Sequence changes in a minibinder against UniProt Q8LAR0

The target was the protein with UniProt accession Q8LAR0.

Target sequence: FNDGLLPNGDFELGPRHSDMKGTQVINITAIPNWELSGFVEYIPSGHKQGDMILVVPKGAFAVRLGNEASIKQKISVKKGSYYSITFSAARTCAQDERLNVSVAPHHAVMPIQTVYSSSGWDLYSWAFKAQSDYADIVIHNPGVEEDPACGPLIDGVAMRALFPPRPTNKNILKNGGFEEGPWVLPNISSGVLIPPNSIDDHSPLPGWMVESLKAVKYIDSDHFSVPQGRRAVELVAGKESAVAQVVRTIPGKTYVLSFSVGDASNACAGSMIVEAFAGKDTIKVPYESKGKGGFKRSSLRFVAVSSRTRVMFYSTFYAMRNDDFSSLCGPVIDDVKLLSARRP

Starting minibinder: SKVTIRIEITVPDPETAEKIAEELKEFIEWLAELLGLEVEIEVEVRGDTVIVTIKIKGDPEEVEYLVKLLEMWLEELAEKLGGRVEVEVERE

Predicted complex (target, then binder):
């Protein structure tokens, strides 16, 4: 498998006319590379359904998963390797909508009723460890509504091999720069949602758990301002947002947790506070954002009291971007390091 | 409104061109039916090149929508094929 869109992952190869009734796909193999079930529609961008105009985030077509609908694709993978799946989704109905993403026996249910972007589309991510030399990737709408077409739009299904970094002798925190994470779709500037941890032990952001009830965003330097490297995390959760990692420490040893706090240059202005934790020790880092990028460095010196120390970053900042007054936004964290300190 | 669209698609080999030509015709017929438009579609395969000529009649707003949708879609398709797509539109 090569990183990027799955074969026909953007649905730009469509069904034959004979396999369609209006927009409904009536043959389970009609969309190339995909096996379908349930009520599935193939939607051209800009298609009008009553007063609703269905615009897709990239290309000309997307798939709508109605009642109990699913799409499935078999992908060759390396047994024992880790992968992330990224896809775009938008709700189309007034009811709560969700998607079940699975590679058997593991799955995650992702609510898509929360809007993080003004377009109504968000990028979602999930991760799995391959149990064999192939993965059957299934995206399923478990919902049943009176209107059988009611359900989420899906587009831009991609996969990326994950190579979880190991801690070093000097920096015991994994993936502190956030350089390892899900596939970022080109030409989409909304960032990628990292969901709260699923039932399985693997995150699309290796080393990190999302400990808030809602997702955080994985952002890239091509579309956002990031403090260092190519990737960062934006703490966007509406009322709280948190990421955490448990690291091995030596009780009695002194450590320094250092990190950057900034803004993504996405018009997220305001008086931000990021709280960093190392076990029971904490520091509050104020950051006055103008929404135009920039960052400051901060640190927390502490003495470990356990062989395991929980490092966490937390924000209660709740705002919408000043340029659209609709998209949720928040502070950015990056370049996280945990180093043992020399005794004075 | 009357519009003629000529599409030239270069693909890796002639057998692929023949297969794509038939599937492309059926796909465009689906779009036309969805939009309530009348179409006449001629498909010609010359070696590794598929030539599709589409004569479209109907509501001007829906005709322009189909033209824009096809231009966007074919740009994406060309990227996937590692090939070239050229689109010419003649409006009457």
């Amino acid at each position: 498998f090569n990183d990027g869109l799955l074969p026909n992952g953007d649905f730009e190869l469509g069904p034959r006319h004979s396999d369609m009734k209006g927009t409904q796909v009536i043959n389970i193999t009609a969309i190339p590379n995909w096996e379908l079930s349930g009520f599935v529609e193939y939607i051209p961008s800009g298609h009008k359904q009553g007063d609703m105009i269905l615009v897709v985030p990239k290309g000309a077509f997307a798939v709508r998963l109605g009642n109990e609908a699913s799409i499935k694709q078999k992908i060759s993978v390396k047994k024992g390797s880790y992968y992330s799946i990224t896809f775009s989704a938008a709700r189309t109905c007034a009811q709560d909508e969700r998607l079940n993403v699975s590679v058997a026996p593991h799955h995650a249910v992702m609510p898509i009723q929360t809007v993080y972007s003004s377009s109504g589309w968000d990028l979602y991510s999930w991760a799995f460890k391959a149990q064999s030399d192939y993965a059957d990737i299934v995206i399923h709408n478990p919902g049943v509504e009176e209107d059988p077409a009611c359900g989420p739009l899906i587009d831009g299904v991609a996969m990326r091999a994950l190579f979880p970094p190991r801690p070093t002798n000097k920096n015991i925190l994994k993936n502190g720069g956030f350089e390892e994470g899900p596939w970022v779709l080109p030409n989409i500037s909304s960032g990628v949602l990292i969901p709260p941890n699923s039932i399985d032990d693997h995150s699309p952001l290796p080393g990190w758990m999302v400990e808030s009830l809602k997702a955080v965003k994985y952002i890239d330097s091509d579309h956002f301002s990031v403090p260092q490297g190519r990737r960062a995390v934006e703490l966007v959760a509406g009322k709280e947002s948190a990421v955490a990692q448990v690291v091995r420490t030596i009780p009695g040893k002194t450590y320094v947790l250092s990190f950057s706090v900034g803004d993504a240059s996405n018009a997220c202005a305001g008086s931000m506070i990021v709280e960093a934790f190392a076990g029971k020790d904490t520091i509050k880092v104020p950051y006055e954002s103008k929404g135009k990028g920039g960052f400051k460095r901060s640190s927390l010196r502490f003495v470990a009291v356990s062989s395991r120390t929980r490092v966490m970053f937390y924000s209660t900042f709740y705002a919408m971007r000043n340029d659209d007054f609709s998209s949720l936004c928040g502070p950015v964290i990056d370049d996280v390091k945990l180093l043992s300190a020399r005794r004075p | 409104s009357k519009v003629t669209i000529r599409i030239e698609i270069t693909v890796p080999d002639p057998e692929t061109a023949e297969k794509i030509a038939e599937e492309l015709k059926e796909f465009i017929e689906w779009l036309a039916e969805l939009l309530g438009l009348e179409v006449e579609i001629e498909v010609e395969v010359r070696g590794d090149t598929v030539i599709v000529t589409i004569k479209i009649k109907g509501d001007p707003e829906e005709v322009e929508y189909l033209v824009k949708l096809l231009e966007m879609w074919l740009e994406e398709l060309a990227e996937k094929l590692g090939g070239r797509v050229e689109v010419e539109v003649e409006r009457e």

Every structure and every effect on binding described here was predicted by computation, and none was measured.

The first design had glutamine in place of binder Glu26, which lay against target Arg16 from the first helix, and lysine in place of Glu79, a second-helix residue with no stable target contact. It probably ranked worse, and the starting design remained the parent sequence. Gln26 only grazed target Arg16, His17 and Ser18, and Lys79 found no partner. Removing a negative charge beside the arginine may have been unfavorable.

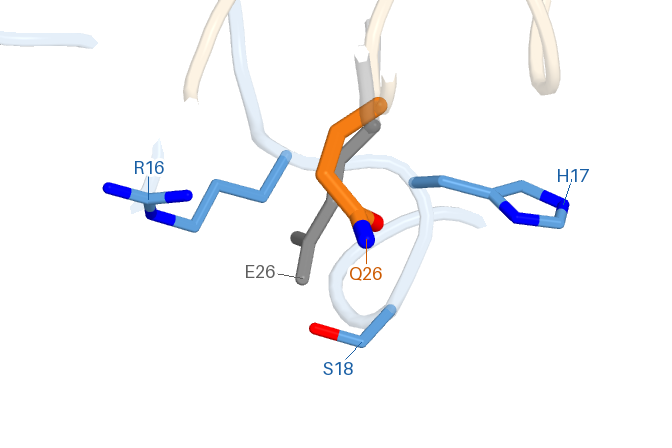
Glutamine in place of binder Glu26 near target Arg16, His17 and Ser18, with the old side chain gray, the new one orange and target residues blue. Only one of the repeated predictions is pictured each time, with dashes for its possible hydrogen bonds; the discussion ignores those that don't recur across predictions.

The second design paired lysine in place of Glu79 with methionine in place of Ile20, in the first helix. Neither original residue consistently touched the target. The pair was predicted to boost binding slightly and entered the parent sequence. The new side chains also lacked stable contacts, so the gain had no evident explanation at the interface.

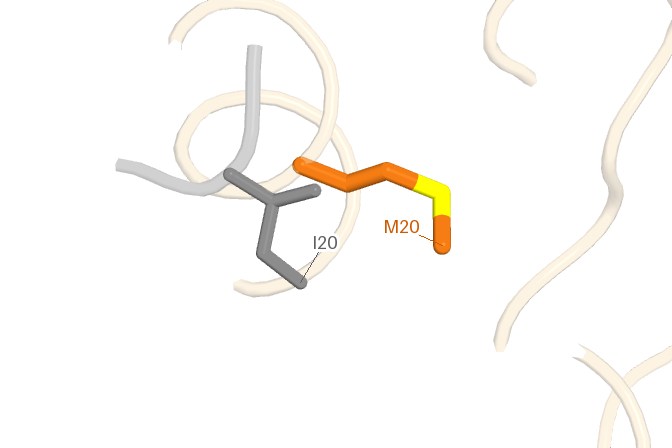
Methionine in place of binder Ile20, with no target residue near enough to show.

Next, isoleucine in place of binder Met20 was combined with methionine in place of Leu34, which rested against target Gly22, Thr23, Pro44 and His47. This design ranked far worse and was discarded. It could not be placed reliably on the target, leaving its contacts unknown. A longer, more flexible side chain may have fitted poorly at position 34, although that change was not tested alone.

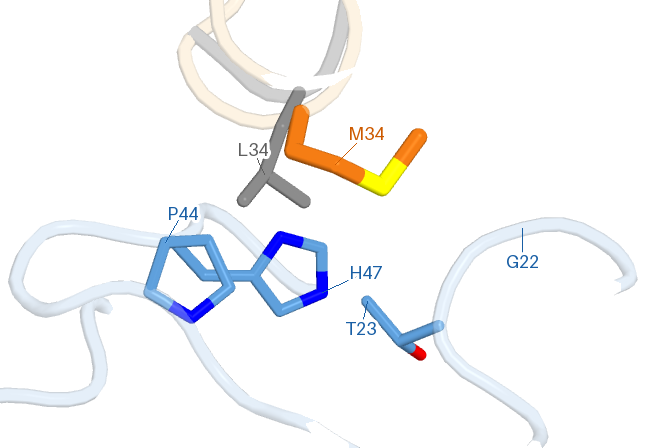
Methionine in place of binder Leu34, with the old binder overlaid on the new pose beside target Gly22, Thr23, Pro44 and His47.

A related design put isoleucine in place of both binder Met20, which had no regular partner, and Leu34, with its contacts around target Pro44. It was predicted to bind worse than the parent sequence. Ile34 still met target Gly22, Thr23 and Pro44 but no longer reached His47, and binder Glu26 lost its packing against target Arg16 and His17. Isoleucine branches closer to the backbone than leucine, which may have suited this helical site less well.

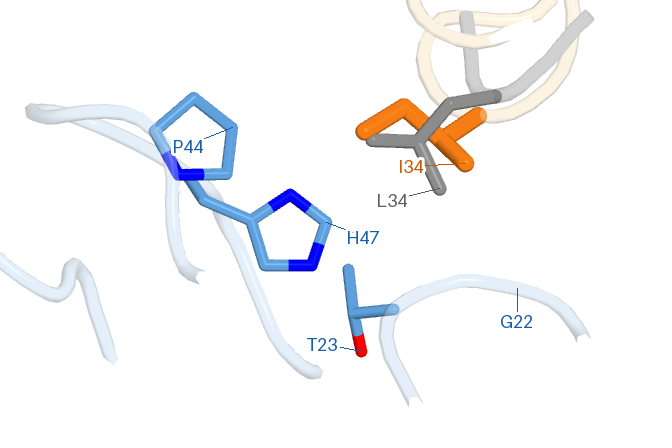
Isoleucine in place of binder Leu34, beside target Gly22, Thr23, Pro44 and His47.

Tyrosine was then tested alone in place of binder Met20, which made no lasting contact. The change was predicted to be tolerated, without benefit, and was not kept. Tyr20 likewise failed to engage the target. Elsewhere, binder Trp30 gained a contact with target Thr23 while Glu26 lost its interactions with target Arg16 and His17, shifts that may have offset each other.

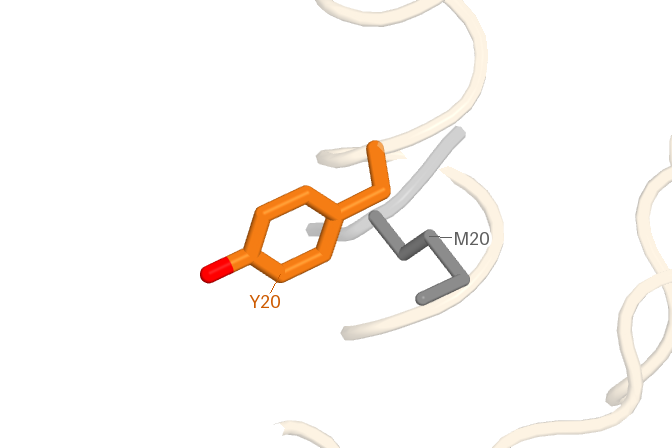
Tyrosine in place of binder Met20, with no target residue within drawing range.

The sixth design had isoleucine in place of binder Met20 and tryptophan in place of Tyr65. This second-helix tyrosine lay against target Ser45 and Gly46 and hydrogen-bonded to the backbone of Ser45 and His47. The changes were predicted to diminish binding and were dropped. Ile20 made no stable contact, while Trp65 added one with target Pro44 but lost the bond to His47. The tyrosine hydroxyl, able both to donate and to accept hydrogen bonds, may have matched this loop better.

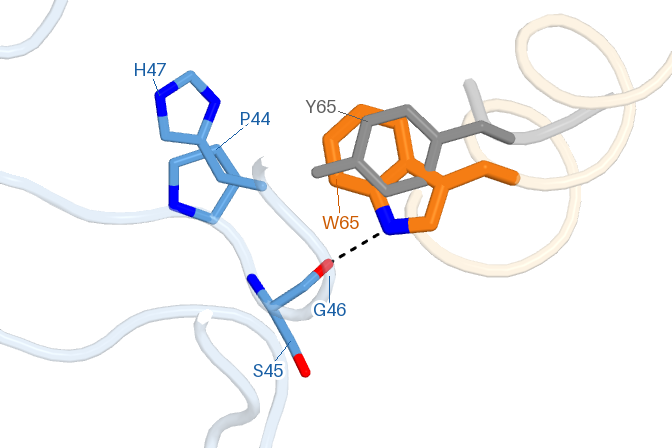
Tryptophan in place of binder Tyr65, with target Pro44, Ser45, Gly46 and His47.

The following design carried only tryptophan in place of binder Met20, still without a target partner in the parent sequence. It ranked better and became the new parent sequence. Trp20 settled against target Leu13, which isoleucine, methionine and tyrosine at this position had not done. The large indole ring presumably offered enough reach and nonpolar surface to cover part of that leucine.

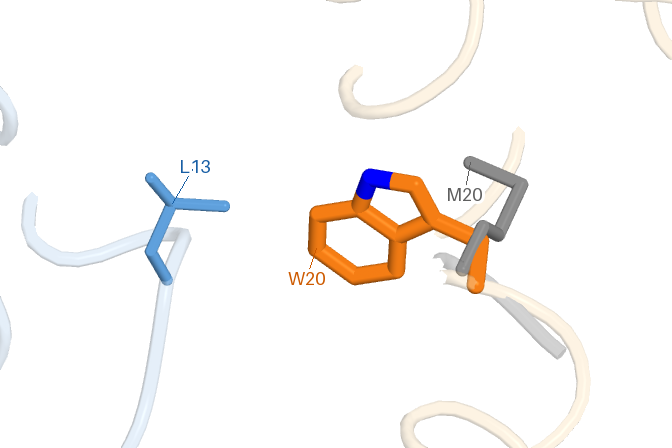
Tryptophan in place of binder Met20, beside target Leu13.

Isoleucine in place of Trp20, the residue now touching target Leu13, was next paired with glutamate in place of Lys68, which had no persistent contact. The design ranked slightly worse and was set aside. Neither new residue engaged the target, so the missing Leu13 contact was a plausible cause, though the charge reversal could also have mattered.

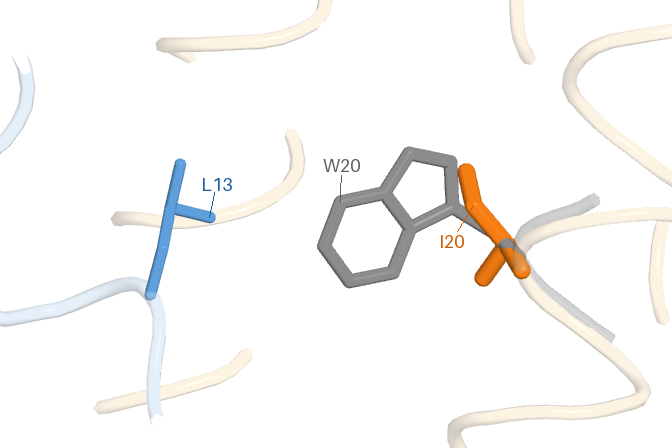
Isoleucine in place of binder Trp20, shown with target Leu13.

Another design combined isoleucine in place of Trp20 with phenylalanine in place of Leu77. Trp20 had rested on target Leu13, whereas Leu77 merely brushed it from the second helix. The combination was expected to hurt binding and was not adopted. Phe77 pressed against Leu13, and Ile20 did not. The new contact apparently failed to replace that of the tryptophan, or the rigid phenyl ring fitted poorly.

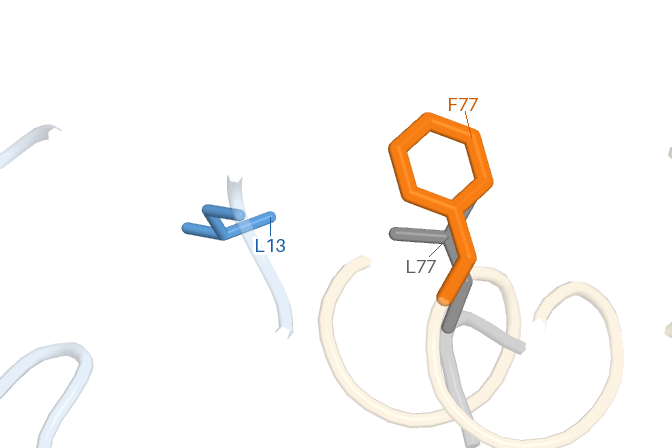
Phenylalanine in place of binder Leu77, next to target Leu13.

The tenth design introduced tyrosine in place of Glu23, leucine in place of Phe27 and leucine in place of Met72. In the parent sequence, Glu23 had no stable contact, Phe27 touched target Tyr42 and Phe61, and Met72 touched target Gly59 and Ala60. The set was predicted to be advantageous, and all three changes were carried forward. Tyr23 hydrogen-bonded to the backbone of target Gly14 and lay along Arg16, Leu27 retained only Phe61, and Leu72 kept the methionine's partners. Binder Glu26 also gained a hydrogen bond to the target His17 backbone, and Trp30 reached target Thr23. Better anchoring on the loop around Arg16 was a possible reason, but no single change could be credited.

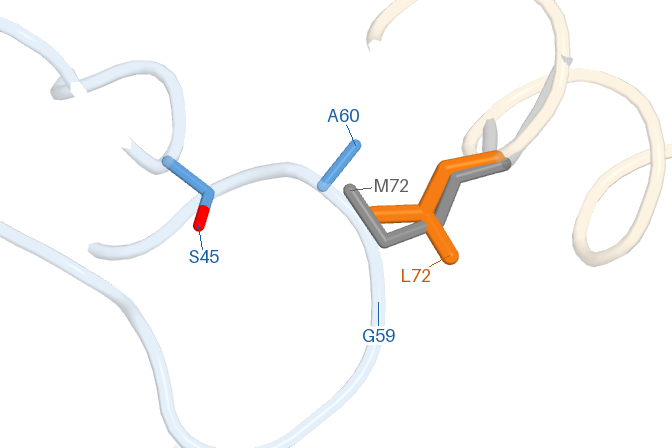
Leucine in place of binder Met72, with target Ser45, Gly59 and Ala60.

Glutamine was then put in place of binder Glu29, which only skimmed target His17. Predicted binding was essentially unchanged, and the parent sequence stood. Gln29 made the same marginal contact, suggesting that charge mattered little at this edge of the interface.

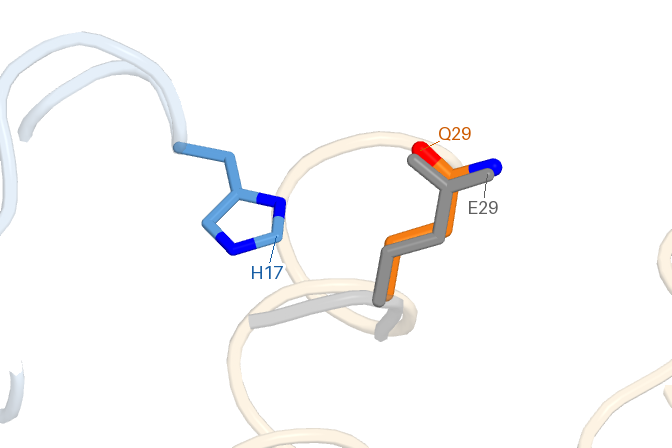
Glutamine in place of binder Glu29, near target His17.

The next design had aspartate in place of Glu26, which contacted target Arg16 and the His17 backbone, and isoleucine in place of Val63, which had no regular target partner. It ranked about level with the parent sequence and was not retained. Asp26 preserved those contacts and added packing against His17, while Ile63 remained unengaged. Binder Leu72 lost contact with target Gly59 and Ala60, perhaps cancelling any gain.

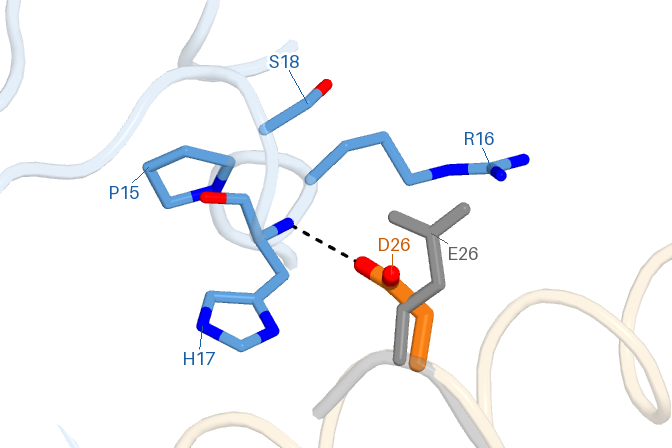
Aspartate in place of binder Glu26, with target Pro15, Arg16, His17 and Ser18.

Methionine was then tried in place of both Leu27, which touched target Phe61, and Leu77, which by now had no consistent contact. The pair was predicted to be tolerated, with no advantage, and the parent sequence was kept. Met27 still met Phe61, and Met77 reached target Glu12 and Leu13. However, binder Trp20 lost its own contact with Leu13, so one interaction may simply have replaced another.

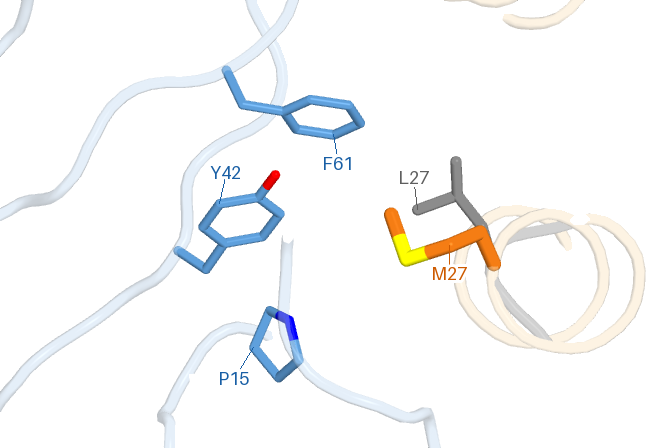
Methionine in place of binder Leu27, with target Pro15, Tyr42 and Phe61.

The fourteenth design combined aspartate in place of Glu26, the neighbor of target Arg16 and His17, with methionine in place of the unengaged Leu77. It was predicted to bind slightly better and became the parent sequence. Asp26 lay against both target residues, kept the backbone hydrogen bond and formed a salt bridge with Arg16, while Met77 rested on target Leu13. The shorter acid may have positioned its charge better, and the flexible methionine may have added nonpolar contact. Each change had earlier appeared in a neutral pairing, so the gain could not be assigned to either.

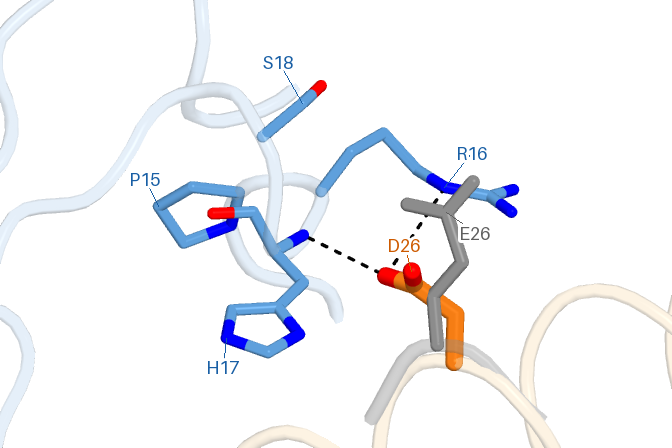
Aspartate in place of binder Glu26 in the fourteenth design, beside target Pro15, Arg16, His17 and Ser18.

This design was the best overall, ranking far better than the start with a confidently predicted interface. It carried Trp20, Tyr23, Asp26, Leu27, Leu72, Met77 and Lys79.

Final sequence: SKVTIRIEITVPDPETAEKWAEYLKDLIEWLAELLGLEVEIEVEVRGDTVIVTIKIKGDPEEVEYLVKLLELWLEEMAKKLGGRVEVEVERE

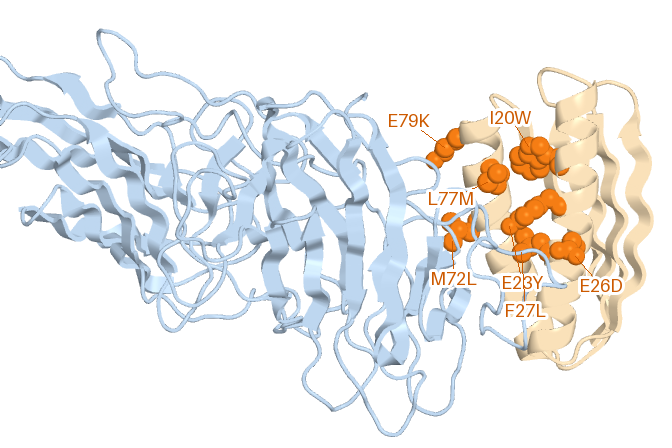
The final complex, with the target pale blue, the binder pale orange and side chains that differ from the start as orange spheres.

Overall, the predictions favored a nonpolar center with polar contacts around it. Binder Leu27, Trp30, Leu31, Leu34, Leu69, Leu72 and Trp73 covered target Tyr42, Pro44, Phe61 and the adjoining loops. Binder Glu33 hydrogen-bonded to target His17, and binder Glu61 and Lys80 formed salt bridges with target Lys48 and Asp10, respectively. Of these binder positions, only 27, 34 and 72 were varied, so the importance of the others was inferred from contacts alone.

Along the target loop from Leu13 to His17, the favored combination was tyrosine at binder position 23, an acid at 26 and methionine at 77. Tryptophan at 20 was the only change predicted to help on its own, although its Leu13 contact was not among those of the final interface. The predictions argued against methionine or isoleucine at 34, tryptophan at 65, phenylalanine at 77 at the expense of Trp20 and, less certainly, glutamine at 26, each of which was tested only alongside another change.